The binder, a nanobody, covers a largely helical face of FliS, the flagellar export chaperone from Chromobacterium, where charged side chains lie among hydrophobic ones. Every structure and binding change described here is computed, not measured.

Target sequence: MEYAAVDNYTRAHVDMRLVGASPVELVLLLTDGLLEELCRVKSHILHQRLAEKEKSVDKCLRILHGLSASLDLERQDSLAHEMDKLYMHCAWKLNDASARLVVEPLDEVIKLTSDIREGWQNAFDENR

Starting nanobody: EVQLQESGGGLVQAGGSLRLSCAASGRTFRIYLMGWFRQAPGKEREFVAEIGMLSGSTYYADSVKGRFTISRDNAKNTVYLQMNSLKPEDTAVYYCAADLYLEPPFAYWGQGTQVTVSS

A model of the two together, with the target as the first chain:
């Protein structure tokens, strides 16, 4: 009985995520993945795991590229262009932190990314 | 605020096993990495293992690879360190730590749990 109830909840949750996921929900998932991987880059730098740091940086950059590539830049709407500039800035700062093996620029990237996530979360809450 | 509470330490003979637990409470939804560190008398604190709370990916210090396993239970906001084939050099105070993205690196630490491995 408890097993069946848990199974029904899990099945319903998966169905909603697969069918009802909005573009904002997908961006939130990618942004959370980016935040975890940015924290991983920081851990790799602090513990001198340089080969692993390169792999984590590559993953961060691919996520940032995907987020940037999803923007509709052909509109005259300045919001998409401002978001693209923020993603490009994050990529530049991440590369700088990685090349210099310092955490301070990385903390700035993490802060900017968390602010972006909060903005998407607010947009998601307003549309529900 | 996040609070971390370790448990599971104790005295064990060389070759034995112990399992440490670390329960996180408070504002835990912002924890992206958790890990274990240890400090032997007269030595600096050293990294043991870490785990990504979303991905489950793990990293280990070379000195414990193959003997220790870090794992997580996200429903309980708890991480575990299974320590097998223990050696006297594993004797240390073991600390759980959390790395929140808006805080200084490893700003949140538990009080530590003593692990003693006898010859």
């Amino acid at each position: 009985m408890e097993y069946a109830a848990v199974d029904n909840y899990t099945r319903a949750h998966v169905d909603m995520r697969l069918v009802g996921a909005s573009p904002v929900e997908l961006v939130l998932l990618l942004t959370d993945g980016l935040l975890e991987e940015l924290c991983r880059v920081k851990s790799h730098i602090l513990h001198q795991r340089l080969a692993e740091k390169e792999k984590s940086v590559d993953k961060c950059l691919r996520i940032l590229h995907g987020l940037s590539a999803s923007l509709d830049l052909e509109r005259q709407d300045s919001l998409a262009h401002e978001m693209d500039k923020l993603y490009m800035h994050c990529a530049w700062k991440l590369n700088d932190a990685s090349a210099r093996l310092v955490v301070e620029p990385l903390d700035e990237v993490i802060k900017l990314t968390s602010d972006i996530r909060e903005g998407w979360q607010n947009a998601f809450d307003e549309n529900r | 605020e996040v609070q971390l509470q370790e448990s599971g330490g104790g005295l064990v003979q060389a070759g034995g096993s112990l399992r440490l637990s670390c329960a996180a409470s408070g504002r835990t939804f912002r924890i992206y990495l958790m890990g274990w560190f240890r400090q032997a008398p007269g030595k600096e604190r050293e990294f043991v293992a870490e785990i990504g709370m979303l991905s489950g990916s793990t990293y280990y210090a070379d000195s414990v690879k193959g003997r220790f396993t870090i794992s997580r239970d996200n429903a309980k906001n708890t991480v575990y360190l299974q320590m097998n084939s223990l050696k006297p050099e594993d004797t240390a105070v073991y600390y759980c730590a959390a790395d929140l993205y808006l805080e200084p690196p490893f700003a949140y630490w538990g009080q530590g749990t003593q692990v003693t491995v006898s010859s």

Numbering runs sequentially along each chain, without an antibody numbering scheme. Initially, the binder's CDR1 lies over target Asp32 and Cys39, CDR2 meets target Glu36 and Arg40, and CDR3 reaches target Lys42 and Ile110.

## Candidate 1: positions 50 and 105

Provided the binder carries glutamine in place of Glu50 and aspartate in place of Pro105, its predicted hold on the target loosens sharply. No reliable pose emerges. Glu50, in CDR2, forms salt bridges with target Arg40 and Arg49, which neutral glutamine cannot reproduce. Pro105's packing against target Lys42 and Leu46 may also matter.

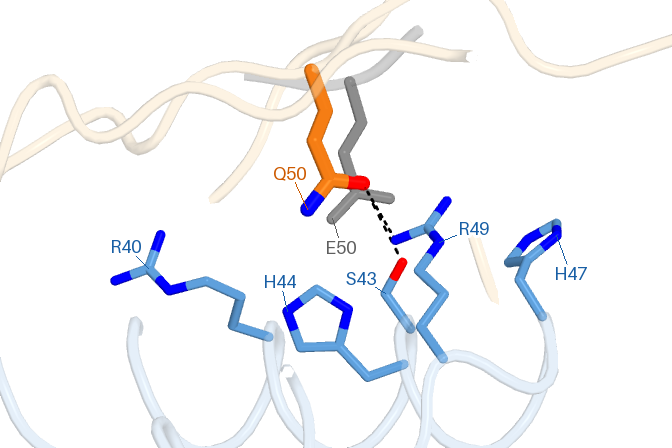
Glutamine (new, orange) in place of Glu50 (old, gray), with target Arg40, Ser43 and Arg49 in blue. Here and below, any dashes link polar atoms that lie close in one sampled model; the description keeps to bonds found in a majority of the models.

## Candidate 2: positions 99 and 101

Engineered into CDR3, alanine in place of Asp99 and asparagine in place of Tyr101 tighten predicted binding. Asp99 only grazes target Cys39, and alanine makes no lasting contact. Asn101 trades packing against target Ile110 and Ser114 for a hydrogen bond to that serine, suggesting that a compact polar group suits the spot. Both substitutions enter the running best.

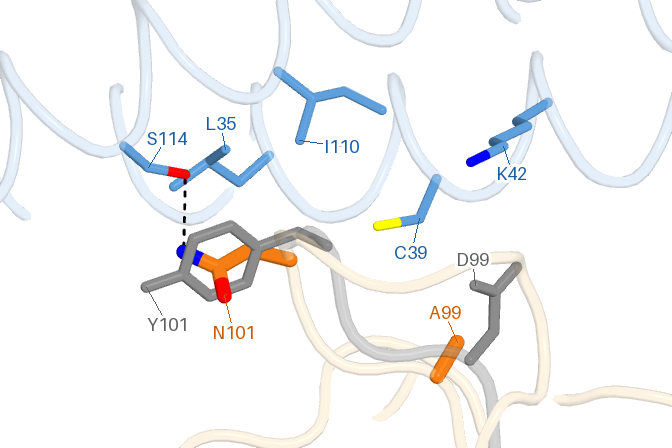
Asparagine in place of Tyr101 and alanine in place of Asp99, near target Cys39, Ile110 and Ser114.

## Candidate 3: positions 32 and 59

Phenylalanine in place of Tyr32 and tryptophan in place of Tyr59 in the binder are expected to lower affinity greatly. Lacking a hydroxyl, Phe32 loses CDR1's tyrosine hydrogen bond to target Asp32. Trp59 keeps the old packing partners, but nearby Ser57 loses a hydrogen bond to target Arg40. Either loss could contribute.

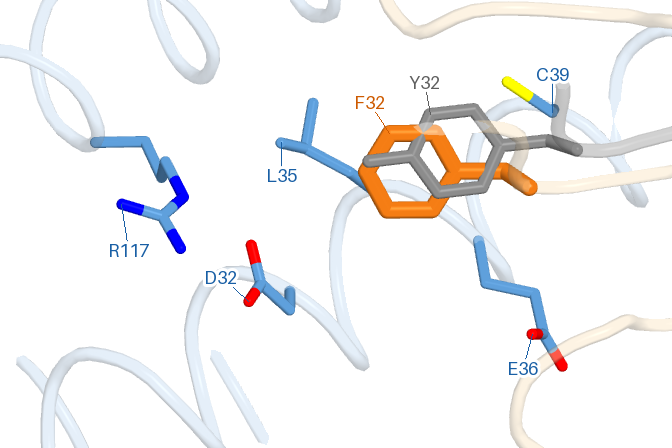
Phenylalanine in place of Tyr32, beside target Asp32, Leu35 and Glu36.

## Candidate 4: positions 103 and 104

With tyrosine in place of Glu103 and arginine in place of Pro104, the binder's modelled hold loosens. Both original CDR3 residues merely brush target Lys42. Tyr103 gains a backbone hydrogen bond to it and packs against target Lys111, but the loop becomes more positive near these lysines, which may outweigh the gains.

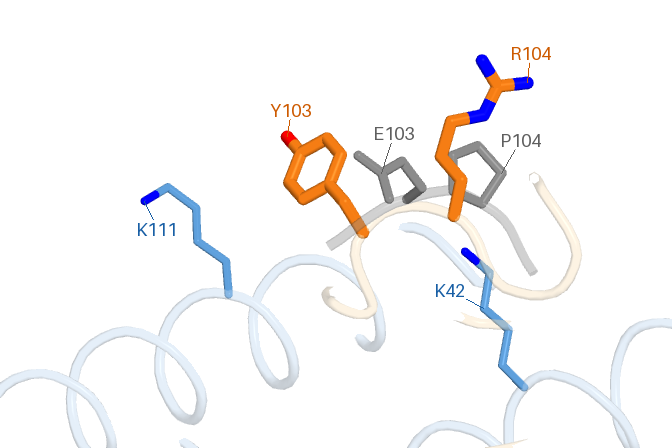
Tyrosine in place of Glu103 and arginine in place of Pro104, near target Lys42 and Lys111.

## Candidate 5: positions 32 and 53

Introduced into the running best, histidine in place of Tyr32 and arginine in place of Met53 weaken predicted binding. Arg53 retains the backbone hydrogen bond to target Glu36. His32, however, loses the hydrogen bond to target Asp32, and binder Arg30 loses its salt bridge there, so that aspartate may be left poorly partnered.

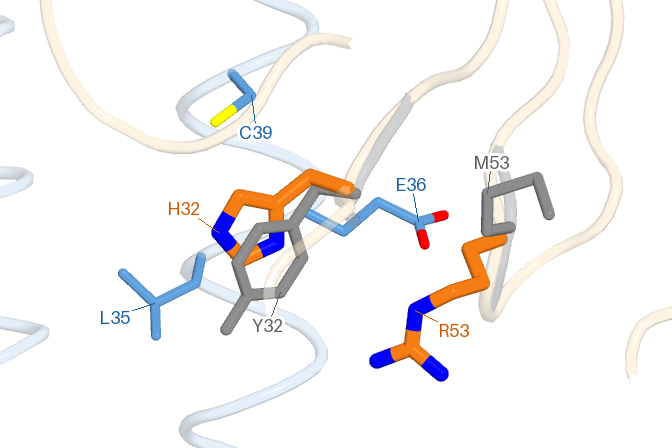
Histidine in place of Tyr32 and arginine in place of Met53, with the old binder overlaid on the new pose near target Leu35, Glu36 and Cys39.

## Candidate 6: positions 33 and 101

Glycine in place of Leu33 and serine in place of Asn101 are expected to cut affinity severely. The pose becomes uncertain. Glycine has no side chain to replace Leu33's packing against target Cys39 and Arg40, and serine may be too short to reach target Ser114.

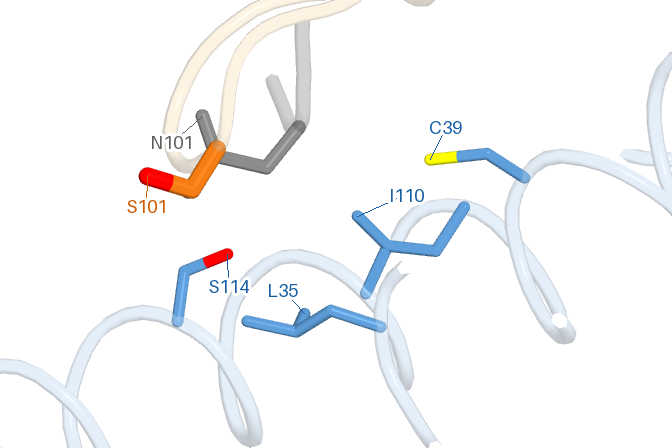
Serine in place of Asn101, near target Ile110 and Ser114.

## Candidate 7: positions 29 and 101

Given valine in place of Phe29 and tyrosine in place of Asn101, the binder's predicted grip slackens considerably. Tyr101 rests against target Leu35 and Ser114 without asparagine's hydrogen bond. Neither residue at 29 steadily touches the target, but binder Arg30 loses its salt bridge to target Asp32, perhaps because CDR1 shifts.

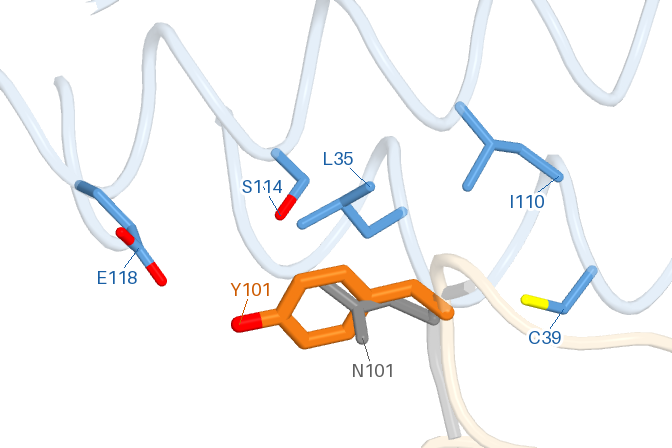
Tyrosine in place of Asn101, beside target Leu35 and Ser114.

## Candidate 8: positions 51 and 101

Built into the running best, tryptophan in place of both Ile51 and Asn101 greatly weakens computed binding. No dependable pose remains. Ile51 hardly meets target Arg40, so bulk there might disturb the nanobody's own fold, while a large ring at 101 could crowd the site around target Ser114.

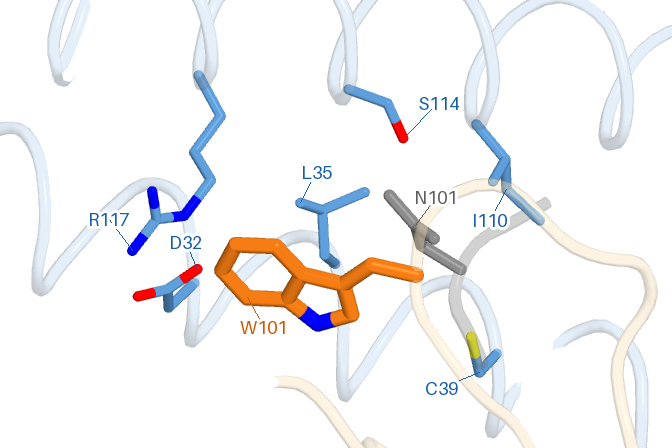
Tryptophan in place of Asn101, overlaid on the earlier pose near target Leu35, Ile110 and Ser114.

## Candidate 9: positions 59 and 102

Glutamate in place of Tyr59 and valine in place of Leu102 are expected to leave affinity roughly intact. Glu59 still packs against target His44 and Arg49, where attraction to the arginine may offset repulsion from target Glu52. Val102 gives up leucine's contacts with target Ile110 and Lys111. Neither substitution is carried forward.

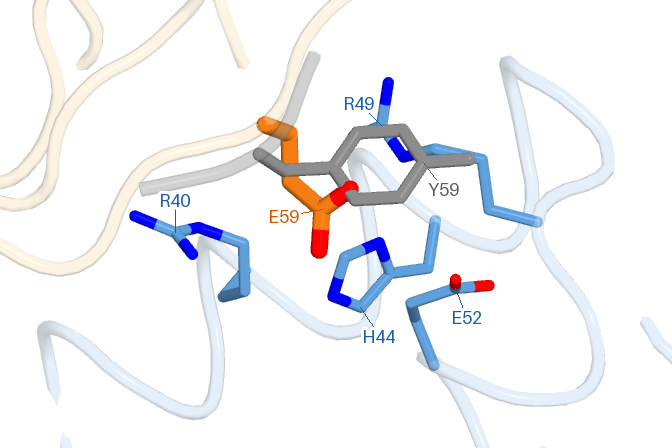
Glutamate in place of Tyr59, among target His44, Arg49 and Glu52.

## Candidate 10: positions 50 and 102

Provided tyrosine stands in place of Glu50 and arginine in place of Leu102, the predicted hold loosens drastically. As with glutamine at 50, no convincing pose appears, pointing to a need for negative charge between target Arg40 and Arg49. Arg102 could also be repelled by target Lys111.

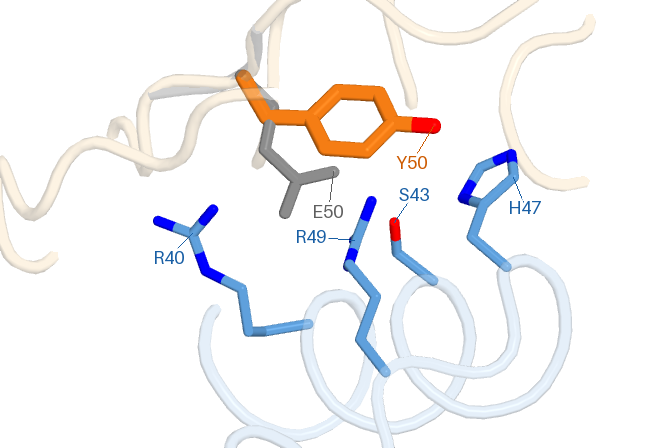
Tyrosine in place of Glu50, overlaid on the earlier pose near target Arg40, Ser43 and Arg49.

## Candidate 11: positions 101 and 106

Engineered into CDR3, tyrosine in place of both Asn101 and Phe106 loosens modelled binding substantially. Tyr101 again forfeits the hydrogen bond to target Ser114, strengthening the case against a ring there. Tyr106 abandons phenylalanine's packing on target His47 and only skims target Ser43.

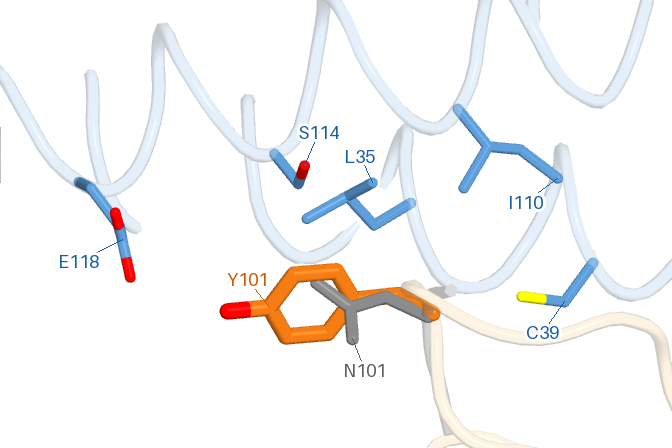
Tyrosine in place of Asn101, near target Leu35, Ile110 and Ser114.

## Candidate 12: positions 53 and 105

Tryptophan in place of Met53 and glycine in place of Pro105 in the binder are expected to raise affinity. Trp53 keeps the backbone hydrogen bond to target Glu36, while Gly105 surrenders proline's packing on target Lys42 and Leu46. The gain may be indirect, with a more flexible CDR3 settling differently: binder Ala99 now packs against target Cys39, and binder Pro104 against target Ile110. Both substitutions join the running best.

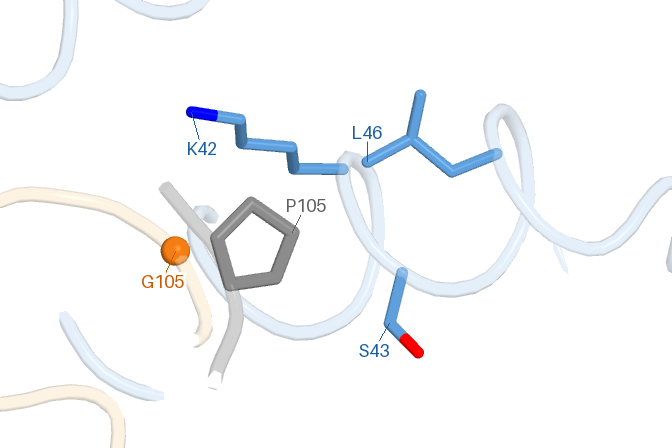
Glycine in place of Pro105, near target Lys42, Ser43 and Leu46.

## Candidate 13: positions 30 and 99

With lysine in place of Arg30 and glutamate in place of Ala99, the binder's predicted hold weakens. Arginine's broad charged group bridges target Asp32 and Glu118, whereas lysine bridges only Asp32 and remains near positive target Arg117. Glu99 gains a salt bridge to target Lys42, apparently too little to compensate, and binder Pro104 leaves target Ile110.

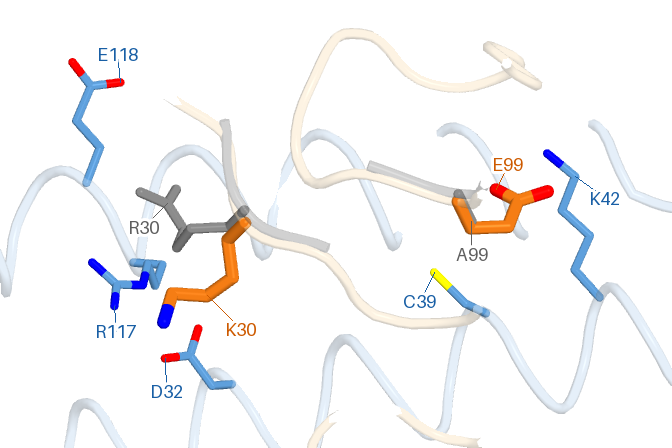
Lysine in place of Arg30 and glutamate in place of Ala99, near target Asp32, Lys42 and Glu118.

## Candidate 14: positions 30 and 33

Placed in CDR1, threonine in place of Arg30 and isoleucine in place of Leu33 weaken predicted binding sharply. Ile33 keeps leucine's partners, target Cys39 and Arg40. Short, neutral Thr30 loses both salt bridges, making it the likelier cause, although isoleucine's different branching could contribute.

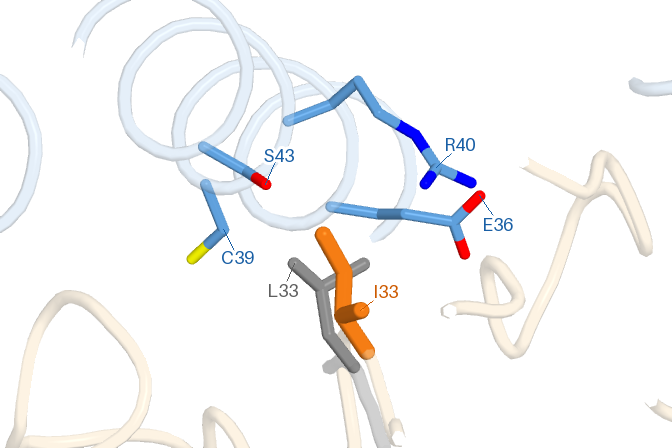
Isoleucine in place of Leu33, against target Cys39 and Arg40.

## Candidate 15: positions 59 and 106

Glycine in place of Tyr59 and valine in place of Phe106 are expected to reduce affinity markedly. In the running best, Tyr59 packs against target Arg40, His44 and Glu52 and hydrogen-bonds to the glutamate; glycine loses nearly all of this. Phe106 has little target contact to lose, though valine might support CDR3 less well.

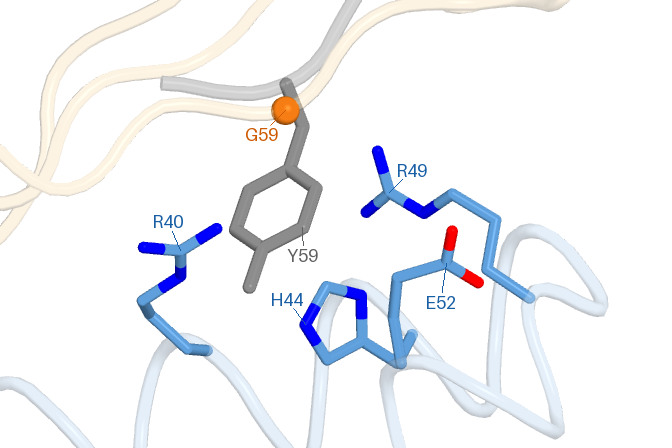
Glycine in place of Tyr59, near target Arg40, His44 and Glu52.

## Candidate 16: positions 32 and 59

Given proline in place of Tyr32 and tryptophan in place of Tyr59, the binder's computed grip loosens greatly. Pro32 loses contact with target Asp32 and Leu35, and Trp59 lacks the hydrogen bond to target Glu52. Since both Trp59 candidates also replace Tyr32, tryptophan's own effect remains unclear.

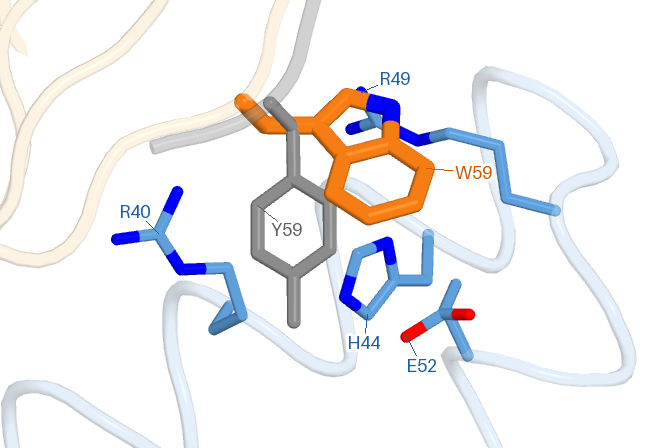
Tryptophan in place of Tyr59, among target His44, Arg49 and Glu52.

## Candidate 17: positions 104 and 105

Engineered into the running best, alanine in place of Pro104 and aspartate in place of Gly105 loosen predicted binding. Asp105 gains a salt bridge to target Lys42, but Ala104 loses proline's packing on target Asp107, and binder Tyr59 loses its hydrogen bond to target Glu52. Loop shape may count for more than the added charge pair.

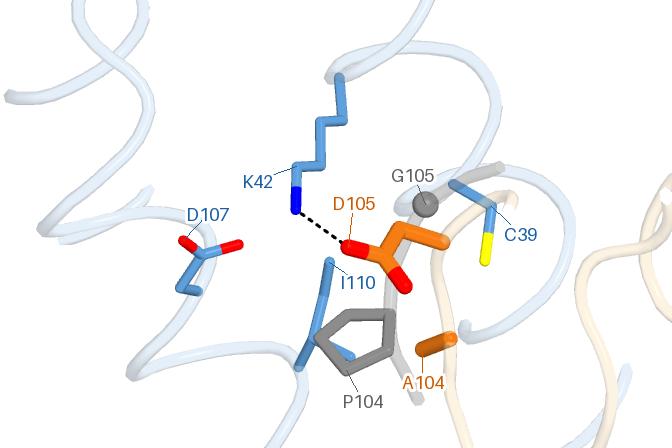
Alanine in place of Pro104 and aspartate in place of Gly105, near target Lys42, Asp107 and Ile110.

## What the target favors

The best design overall is candidate 12, carrying Trp53, Ala99, Asn101 and Gly105. Its interface is confidently modelled, and it is predicted to bind far better than the start.

Final nanobody: EVQLQESGGGLVQAGGSLRLSCAASGRTFRIYLMGWFRQAPGKEREFVAEIGWLSGSTYYADSVKGRFTISRDNAKNTVYLQMNSLKPEDTAVYYCAAALNLEPGFAYWGQGTQVTVSS

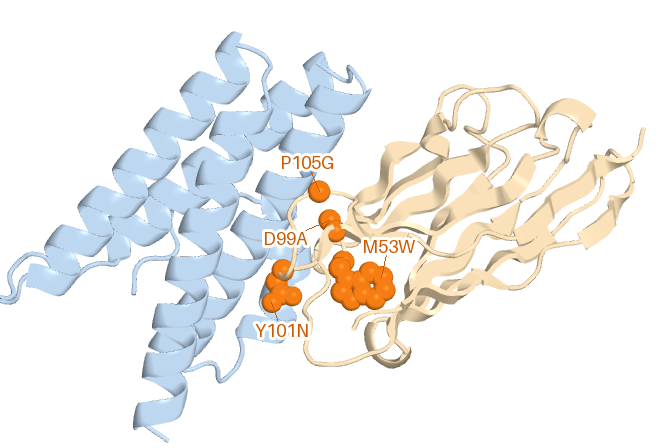
The final complex, with the target pale blue, the binder pale orange and side chains that differ from the start as orange spheres.

Because substitutions come in pairs, individual preferences are inferences. In CDR1, the predictions favor arginine at 30 to bridge target Asp32 and Glu118, tyrosine at 32 to hydrogen-bond to target Asp32, and leucine at 33 over target Cys39 and Arg40. In CDR2, they favor glutamate at 50 between target Arg40 and Arg49, and a substantial side chain at 59 against target His44. Binder residues 53 to 55 hold target Glu36 largely through their backbone.

In CDR3, the predictions favor small residues at 99 and 105, compact polar asparagine at 101, and proline at 104 against target Asp107 and Ile110. They argue against aromatic bulk at 101, removing the charge at 30 or 50, and adding salt bridges to target Lys42 at the expense of existing packing.